# Tuning a minibinder against a Brix domain protein

The site on this target, a Brix domain-containing ribosomal biogenesis protein from unclassified Candidatus Micrarchaeota, mixes arginines and lysines with acidic and nonpolar groups across helices and loops. Charged groups are comfortable in water, so a binder has to compensate for the water it displaces.

Target sequence: MLFVTTSRKPGALTRKLSRWMGRFLGDCDNRGKSPLGDMVERARKKGYKRLLLVYEKNGNPAELVFYEGDWLEPSVAIDGIRWNETKGKRVPHAAFVQAMDEAGEKIAELFALEEPEGGAVKIKASADRISFEYEGESVGPVLKTRLVENGGTTVD

Starting minibinder, 93 residues: MARLRLDEYDPERQREAAAELLSERLDVPVDAEDVDVDSASVSQGGKEYTELGVEAEVEEDGEPWVYFLFLYFDEDGDLEEEDPIDRVRAADL

Folding the sequences together gives this model.
């Protein structure tokens, strides 16, 4: 379970991505002007231990960063997004990561999701991409990614 | 001016209402079949809302654009707030 939010005053695409991921990860909350500490307290009150934040560069989604007591490493840089239209297909409120390689295993540890017994969104993670699958079909965006050690994350 | 209410069980009606609203805001026709609507639970200022994310593709000067409108409904299903409309080129998606 993850509490999903963003950098401060996010643009539309950052909100779109965070809302998409929140649908199956746990919850999503609007950042607005709130400092990180306020978001951490909101997550804690709702029973979440870990936050996923979507940070921006020039108004576009650029980084997935994880926080649990402190910033977790690695972060996940987003180098590109290809949005897929999945008309009429609903996804369950559950997900797990399928690691496709060693980098994907690190991403799986960041998400820290247990595979549920019911239907779930499969988050396919590898060294250069993250994609989403449900019932054998691609759902949601395809993220072109890379892991970043020693993160360039700006603390708000 | 129609008052938009949240209808969680009728997606086609939601798309039609969203298309009508967006057409009015943009002062151009928007077809419901070009509109996508989703909903999520969100918190703002310590209050819980249902957020509708509306996006629509609209062609302007031969180039497709995608417009975004976010609407916030209270627990009674009444529209409480909406964000300013934003847009991106479809090629940038």
């Amino acid at each position: 379970m993850l509490f999903v939010t963003t950098s401060r005053k996010p643009g539309a695409l950052t909100r779109k991505l965070s809302r998409w991921m929140g649908r199956f990860l746990g919850d999503c909350d609007n950042r607005g002007k709130s400092p990180l500490g306020d978001m951490v307290e909101r997550a804690r009150k709702k029973g979440y231990k870990r936050l996923l934040l979507v940070y921006e560069k020039n108004g576009n989604p650029a980084e997935l960063v994880f926080y649990e007591g402190d910033w977790l490493e690695p972060s996940v840089a987003i180098d590109g997004i290809r949005w897929n239209e999945t008309k009429g297909k609903r996804v369950p409120h559950a997900a797990f990561v399928q690691a496709m390689d060693e980098a994907g295993e690190k991403i799986a540890e960041l998400f820290a999701l247990e595979e549920p017994e019911g239907g779930a969104v499969k988050i396919k993670a590898s060294a250069d991409r993250i994609s989403f699958e449900y019932e054998g079909e691609s759902v949601g965006p395809v993220l072109k990614t890379r892991l970043v050690e020693n993160g360039g994350t700006t603390v708000d | 001016m129609a008052r938009l209410r949240l209808d969680e069980y009728d997606p086609e009606r939601q798309r039609e209402a969203a298309a009508e609203l967006l057409s009015e805001r943009l002062d151009v026709p928007v077809d419901a079949e070009d509109v996508d609507v989703d909903s999520a639970s969100v918190s703002q200022g310590g209050k819980e809302y249902t957020e509708l994310g509306v996006e629509a593709e609209v062609e302007e000067d031969g180039e497709p654009w995608v417009y975004f409108l976010f609407l916030y409904f209270d627990e009674d299903g009444d529209l409480e707030e909406e964000d300013p409309i934003d847009r991106v080129r479809a090629a940038d998606l």

All structures and outcomes here are computed, and experiments might show something different. Each step is compared with the baseline, the best design up to that point.

1. The swap p.Glu51Asn removes a charge from binder strand 2. The starting design has no reliable placement on the target, so the old contacts are unknown. The predicted effect is negative. The variant cannot be placed either, leaving no structural explanation.

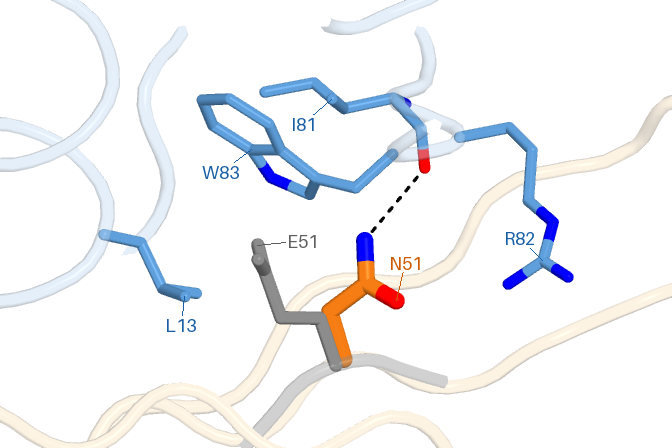
p.Glu51Asn near target Leu13 and Trp83, with the old binder overlaid on the new pose (old side chain gray, new orange, target blue). The close-ups each come from a single predicted structure, whose polar contacts are dashed; a bond that most other predictions lack is treated as absent in the text.

2. In p.Asp38Glu + p.Ala40Leu + p.Glu55Asp, two acids change length and a methyl group grows, at strand positions without known partners. This comes out behind in the prediction. Docking remains uncertain, and no single swap can be blamed.

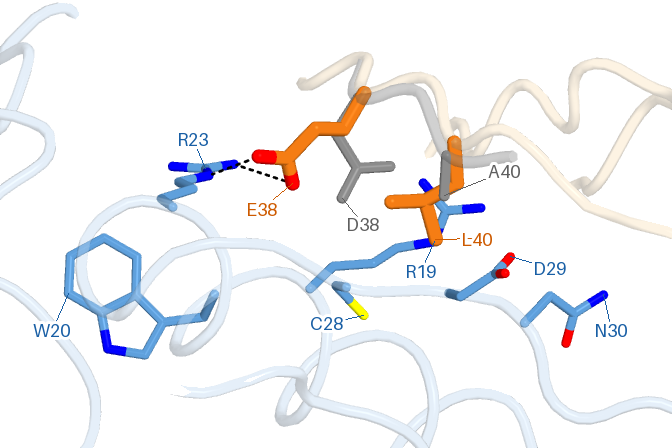
p.Asp38Glu + p.Ala40Leu near target Arg19, Trp20 and Arg23, with the old binder overlaid on the new pose.

3. Next, p.Ala40Glu + p.Glu51Leu + p.Asp83Glu moves a charge from strand 2 to strand 1 and lengthens a loop acid, again with no prior contacts to go on. Predicted affinity decreases. No trustworthy complex emerges to say why.

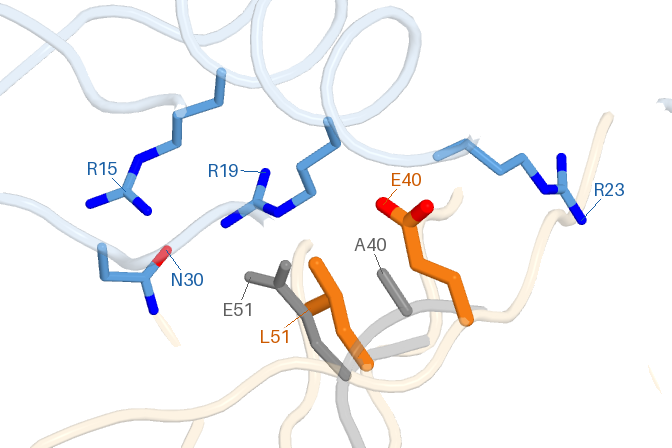
p.Ala40Glu + p.Glu51Leu with target Arg15, Arg19, Arg23 and Asn30.

4. With p.Asp36Asn + p.Glu51Gln + p.Tyr72Glu, two acids become amides and a strand 3 aromatic becomes an acid; their original partners are unknown. The variant scores below the starting design, which remains the baseline. Its position on the target is also unresolved.

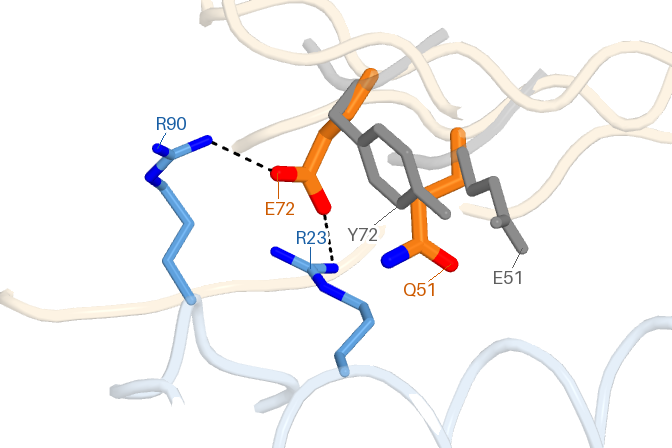
p.Glu51Gln + p.Tyr72Glu near target Arg23 and Arg90, with the old binder overlaid on the new pose.

5. The swap p.Gly53Met puts a long, nonpolar side chain on strand 2, where glycine has no established contact. Predicted affinity increases sharply, and this becomes the baseline. The binder now has a credible placement, with its Met53 against target Lys16 and Arg19. Methionine probably suits the hydrocarbon stems of these basic helix residues, and replacing glycine may also steady the strand.

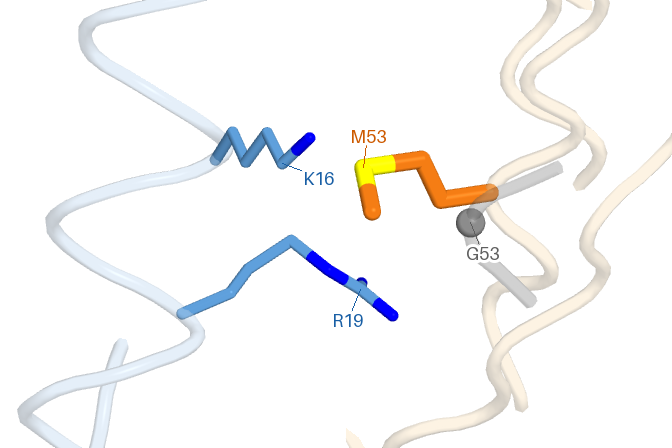
p.Gly53Met with target Lys16 and Arg19.

6. At the binder's C terminus, p.Leu93Met replaces a leucine resting on target Leu13 and Trp83. The predicted effect is strongly positive, and the swap is kept. Methionine retains those partners and also reaches target Lys16, suggesting that a longer, unbranched chain fits this patch better. Elsewhere, binder Ser43 gains a hydrogen bond to target Asp29, which may contribute.

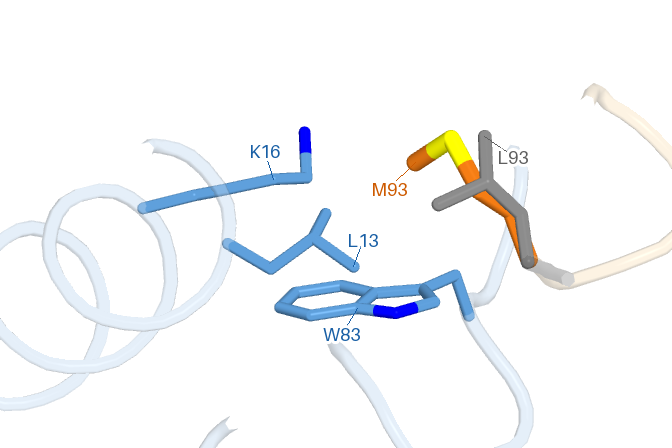
p.Leu93Met with target Leu13, Lys16 and Trp83.

7. In a binder loop, p.Asp83Tyr replaces an acid that forms a salt bridge with target Arg15. The variant scores below the baseline. Tyrosine lies against that arginine, but apparently cannot make up for the charge pairing. Binder Ser43 also trades hydrogen bonds with target Asp29 and Arg42 for ones with Asn30 and Lys46, so the cause may not be purely local.

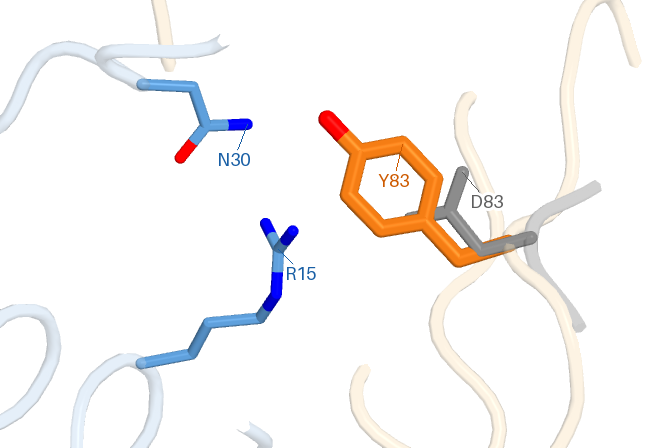
p.Asp83Tyr with target Arg15 and Asn30.

8. On strand 1, p.Ala40Pro changes a residue that only grazes target Arg19. Predicted affinity decreases. Proline makes no lasting contact, and backbone hydrogen bonding to target Arg19 shifts from binder Asp38 to Ser39, while binder Ser43 loses backbone bonds to target Asp29 and Arg42. Proline's rigid ring and missing amide hydrogen plausibly distort the strand.

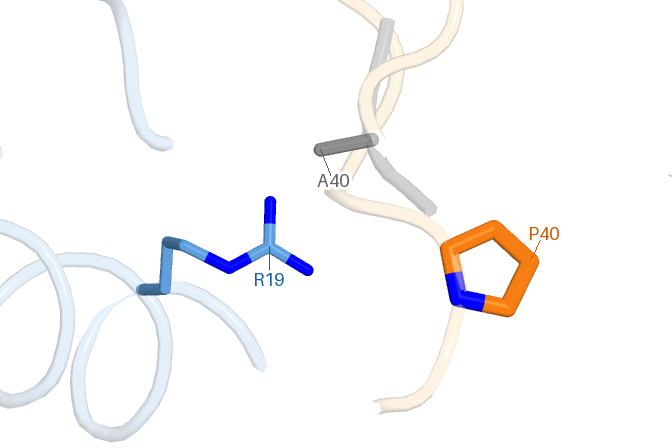
p.Ala40Pro with target Arg19.

9. The swap p.Met93Gly removes the side chain touching target Leu13, Lys16 and Trp83. It comes out far behind in the prediction. The binder can no longer be placed reliably, which suggests that this terminal residue is a hydrophobic anchor.

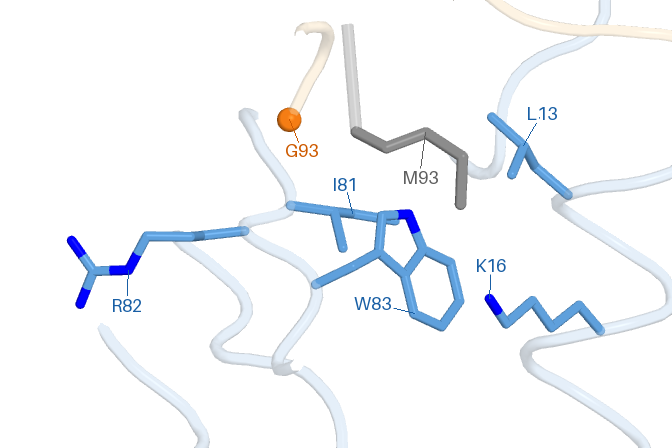
p.Met93Gly with target Leu13, Lys16, Ile81 and Trp83.

10. On strand 5, p.Asp86Glu lengthens an acid that sits against target Ala12. The predicted effect is positive, giving a new baseline. Glutamate keeps the contact and adds a hydrogen bond to that alanine's backbone. The extra methylene likely brings the carboxylate within reach of an amide near the start of the target helix.

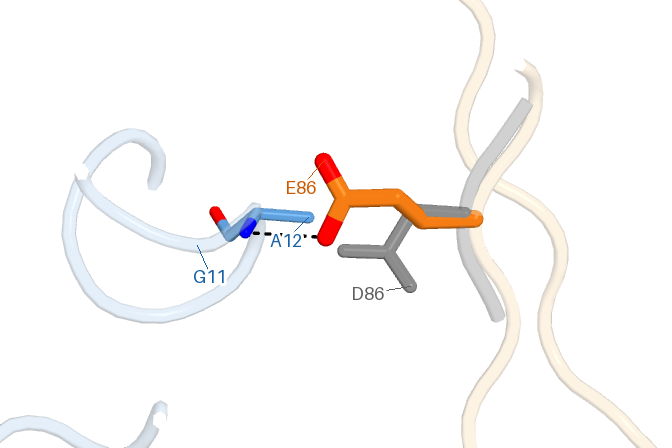
p.Asp86Glu with target Gly11 and Ala12.

11. This step is p.Met53Ile + p.Glu55Met + p.Phe68Val. In the baseline, the methionine touches target Lys16 and Arg19, the glutamate pairs with Lys16, and the phenylalanine covers Ala12, Leu13 and Lys16. Predicted affinity decreases steeply. No dependable complex remains. Shorter, beta-branched side chains may leave gaps against the helix, though the individual effects cannot be separated.

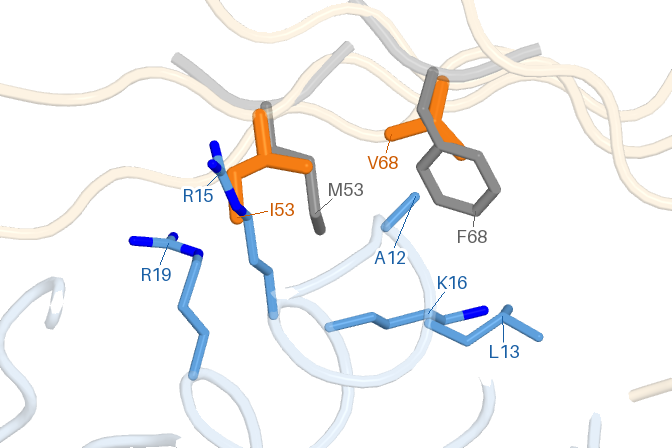
p.Met53Ile + p.Phe68Val with target Ala12, Leu13, Lys16 and Arg19.

12. In p.Gln44Asn + p.Tyr49Val + p.Glu55Met, the outgoing glutamine brushes target Asn30, the tyrosine has no consistent target partner, and the glutamate forms a salt bridge with target Lys16. The variant scores above the baseline, and all three swaps carry forward. Binder Asn44 hydrogen-bonds to target Asn30, binder Met55 lies along target Lys16, and binder Val49 stays out of regular contact. Among other shifts, binder Ser39 gains a backbone hydrogen bond to target Arg23. No swap earns the credit alone, but the salt bridge looks dispensable, which points to binder positions 53 or 68 as the likelier problem in step 11.

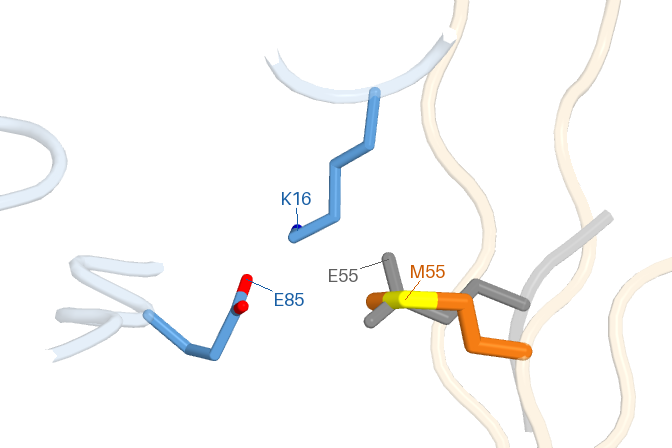
p.Glu55Met with target Lys16 and Glu85.

13. The swap p.Ala40Met enlarges a residue that now rests on target Arg19. Predicted affinity is essentially unchanged, so alanine stays. Methionine additionally reaches target Gly22, Arg23 and Cys28, but binder Asp36 and Val42 lose contact with target Lys87 and Asn30, respectively, and binder Glu51 loses a backbone hydrogen bond with target Arg19. The gains and losses may simply cancel.

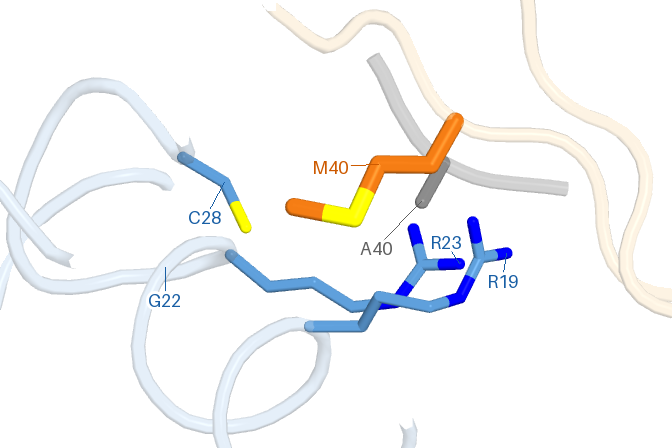
p.Ala40Met with target Arg19, Gly22, Arg23 and Cys28.

14. With p.Glu51Gly, the outgoing acid forms salt bridges to target Arg15 and Arg19 and hydrogen bonds with Arg19 and Asn30. The predicted effect is strongly negative. Placement becomes uncertain, probably because this polar network is lost, and glycine may loosen the strand too. Steps 1, 3 and 4 also remove this acid and fall behind, although only step 1 does so in isolation.

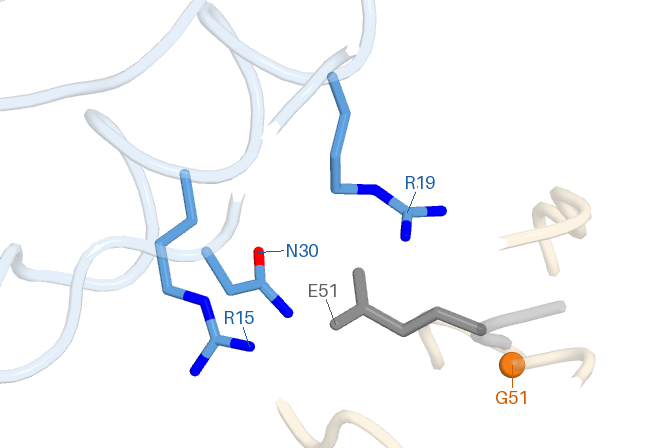
p.Glu51Gly with target Arg15, Arg19 and Asn30, the variant overlaid on the earlier design's pose.

15. Next comes p.Ser43Val + p.Glu86Phe + p.Asp92Leu. The serine pairs backbone to backbone with target Cys28 and Asn30 and hydrogen-bonds to Asp29. The glutamate touches target Gly11 and bonds to the Ala12 backbone, while the aspartate only skims target Leu13. The variant scores far below the baseline. It has no convincing docked arrangement, perhaps because nonpolar side chains cannot replace the hydrogen bonds, though no swap is isolated.

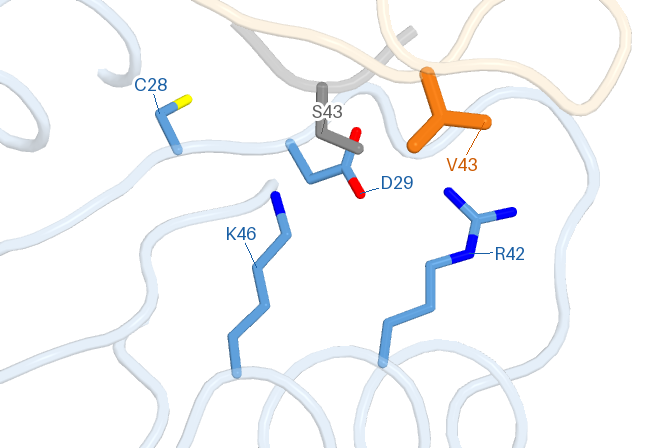
p.Ser43Val with target Cys28, Asp29, Arg42 and Lys46.

16. On strand 1, p.Asp36Asn neutralizes an acid that touches target Lys87 and sits near the like-charged target Glu85. The prediction comes out about level, and aspartate stays. Asparagine makes only glancing contact with either, so any relief of repulsion may be offset by looser packing.

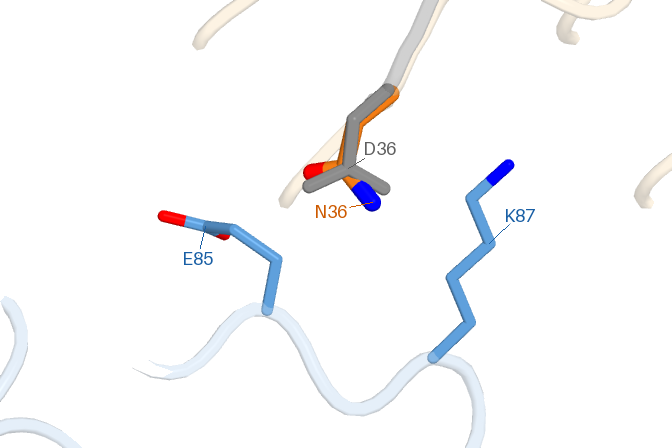
p.Asp36Asn with target Glu85 and Lys87.

The best design comes from step 12 and is far ahead of the start in the prediction. It carries p.Gln44Asn + p.Tyr49Val + p.Gly53Met + p.Glu55Met + p.Asp86Glu + p.Leu93Met.

Final sequence: MARLRLDEYDPERQREAAAELLSERLDVPVDAEDVDVDSASVSNGGKEVTELMVMAEVEEDGEPWVYFLFLYFDEDGDLEEEDPIERVRAADM

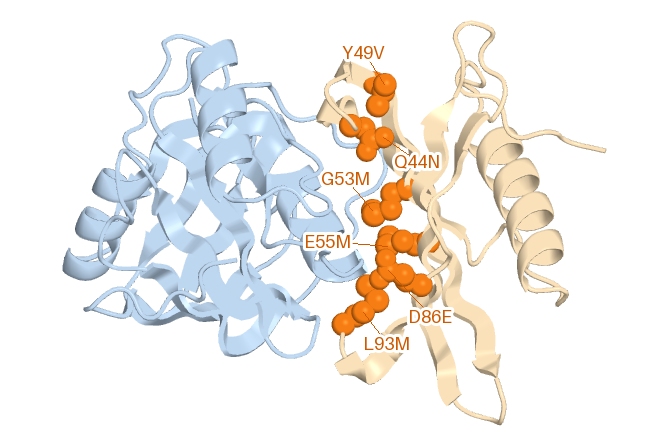
The final complex, with the target pale blue, the binder pale orange, and side chains that differ from the start as orange spheres.

For this target, the predictions favor long, flexible nonpolar side chains at binder position 53, against target Lys16 and Arg19, and at binder position 93, against target Leu13 and Trp83. Binder Met55, Phe68 and Phe70 extend that cover over the helix, though none is tested alone.

Around this core, they favor binder acids: Glu51 between target Arg15 and Arg19, Asp83 beside target Arg15, and Glu86 reaching the target Ala12 backbone. Binder Ser43 and Asn44 supply small polar groups for the target loop from Cys28 to Asn30, and alanine suffices at binder position 40.

The binder changes they disfavor are glycine at 51, 53 or 93, proline at 40 and tyrosine at 83. Judging only from combined swaps, they also disfavor beta-branched residues at 53 and 68, and nonpolar replacements for the hydrogen-bonding side chains at 43 and 86.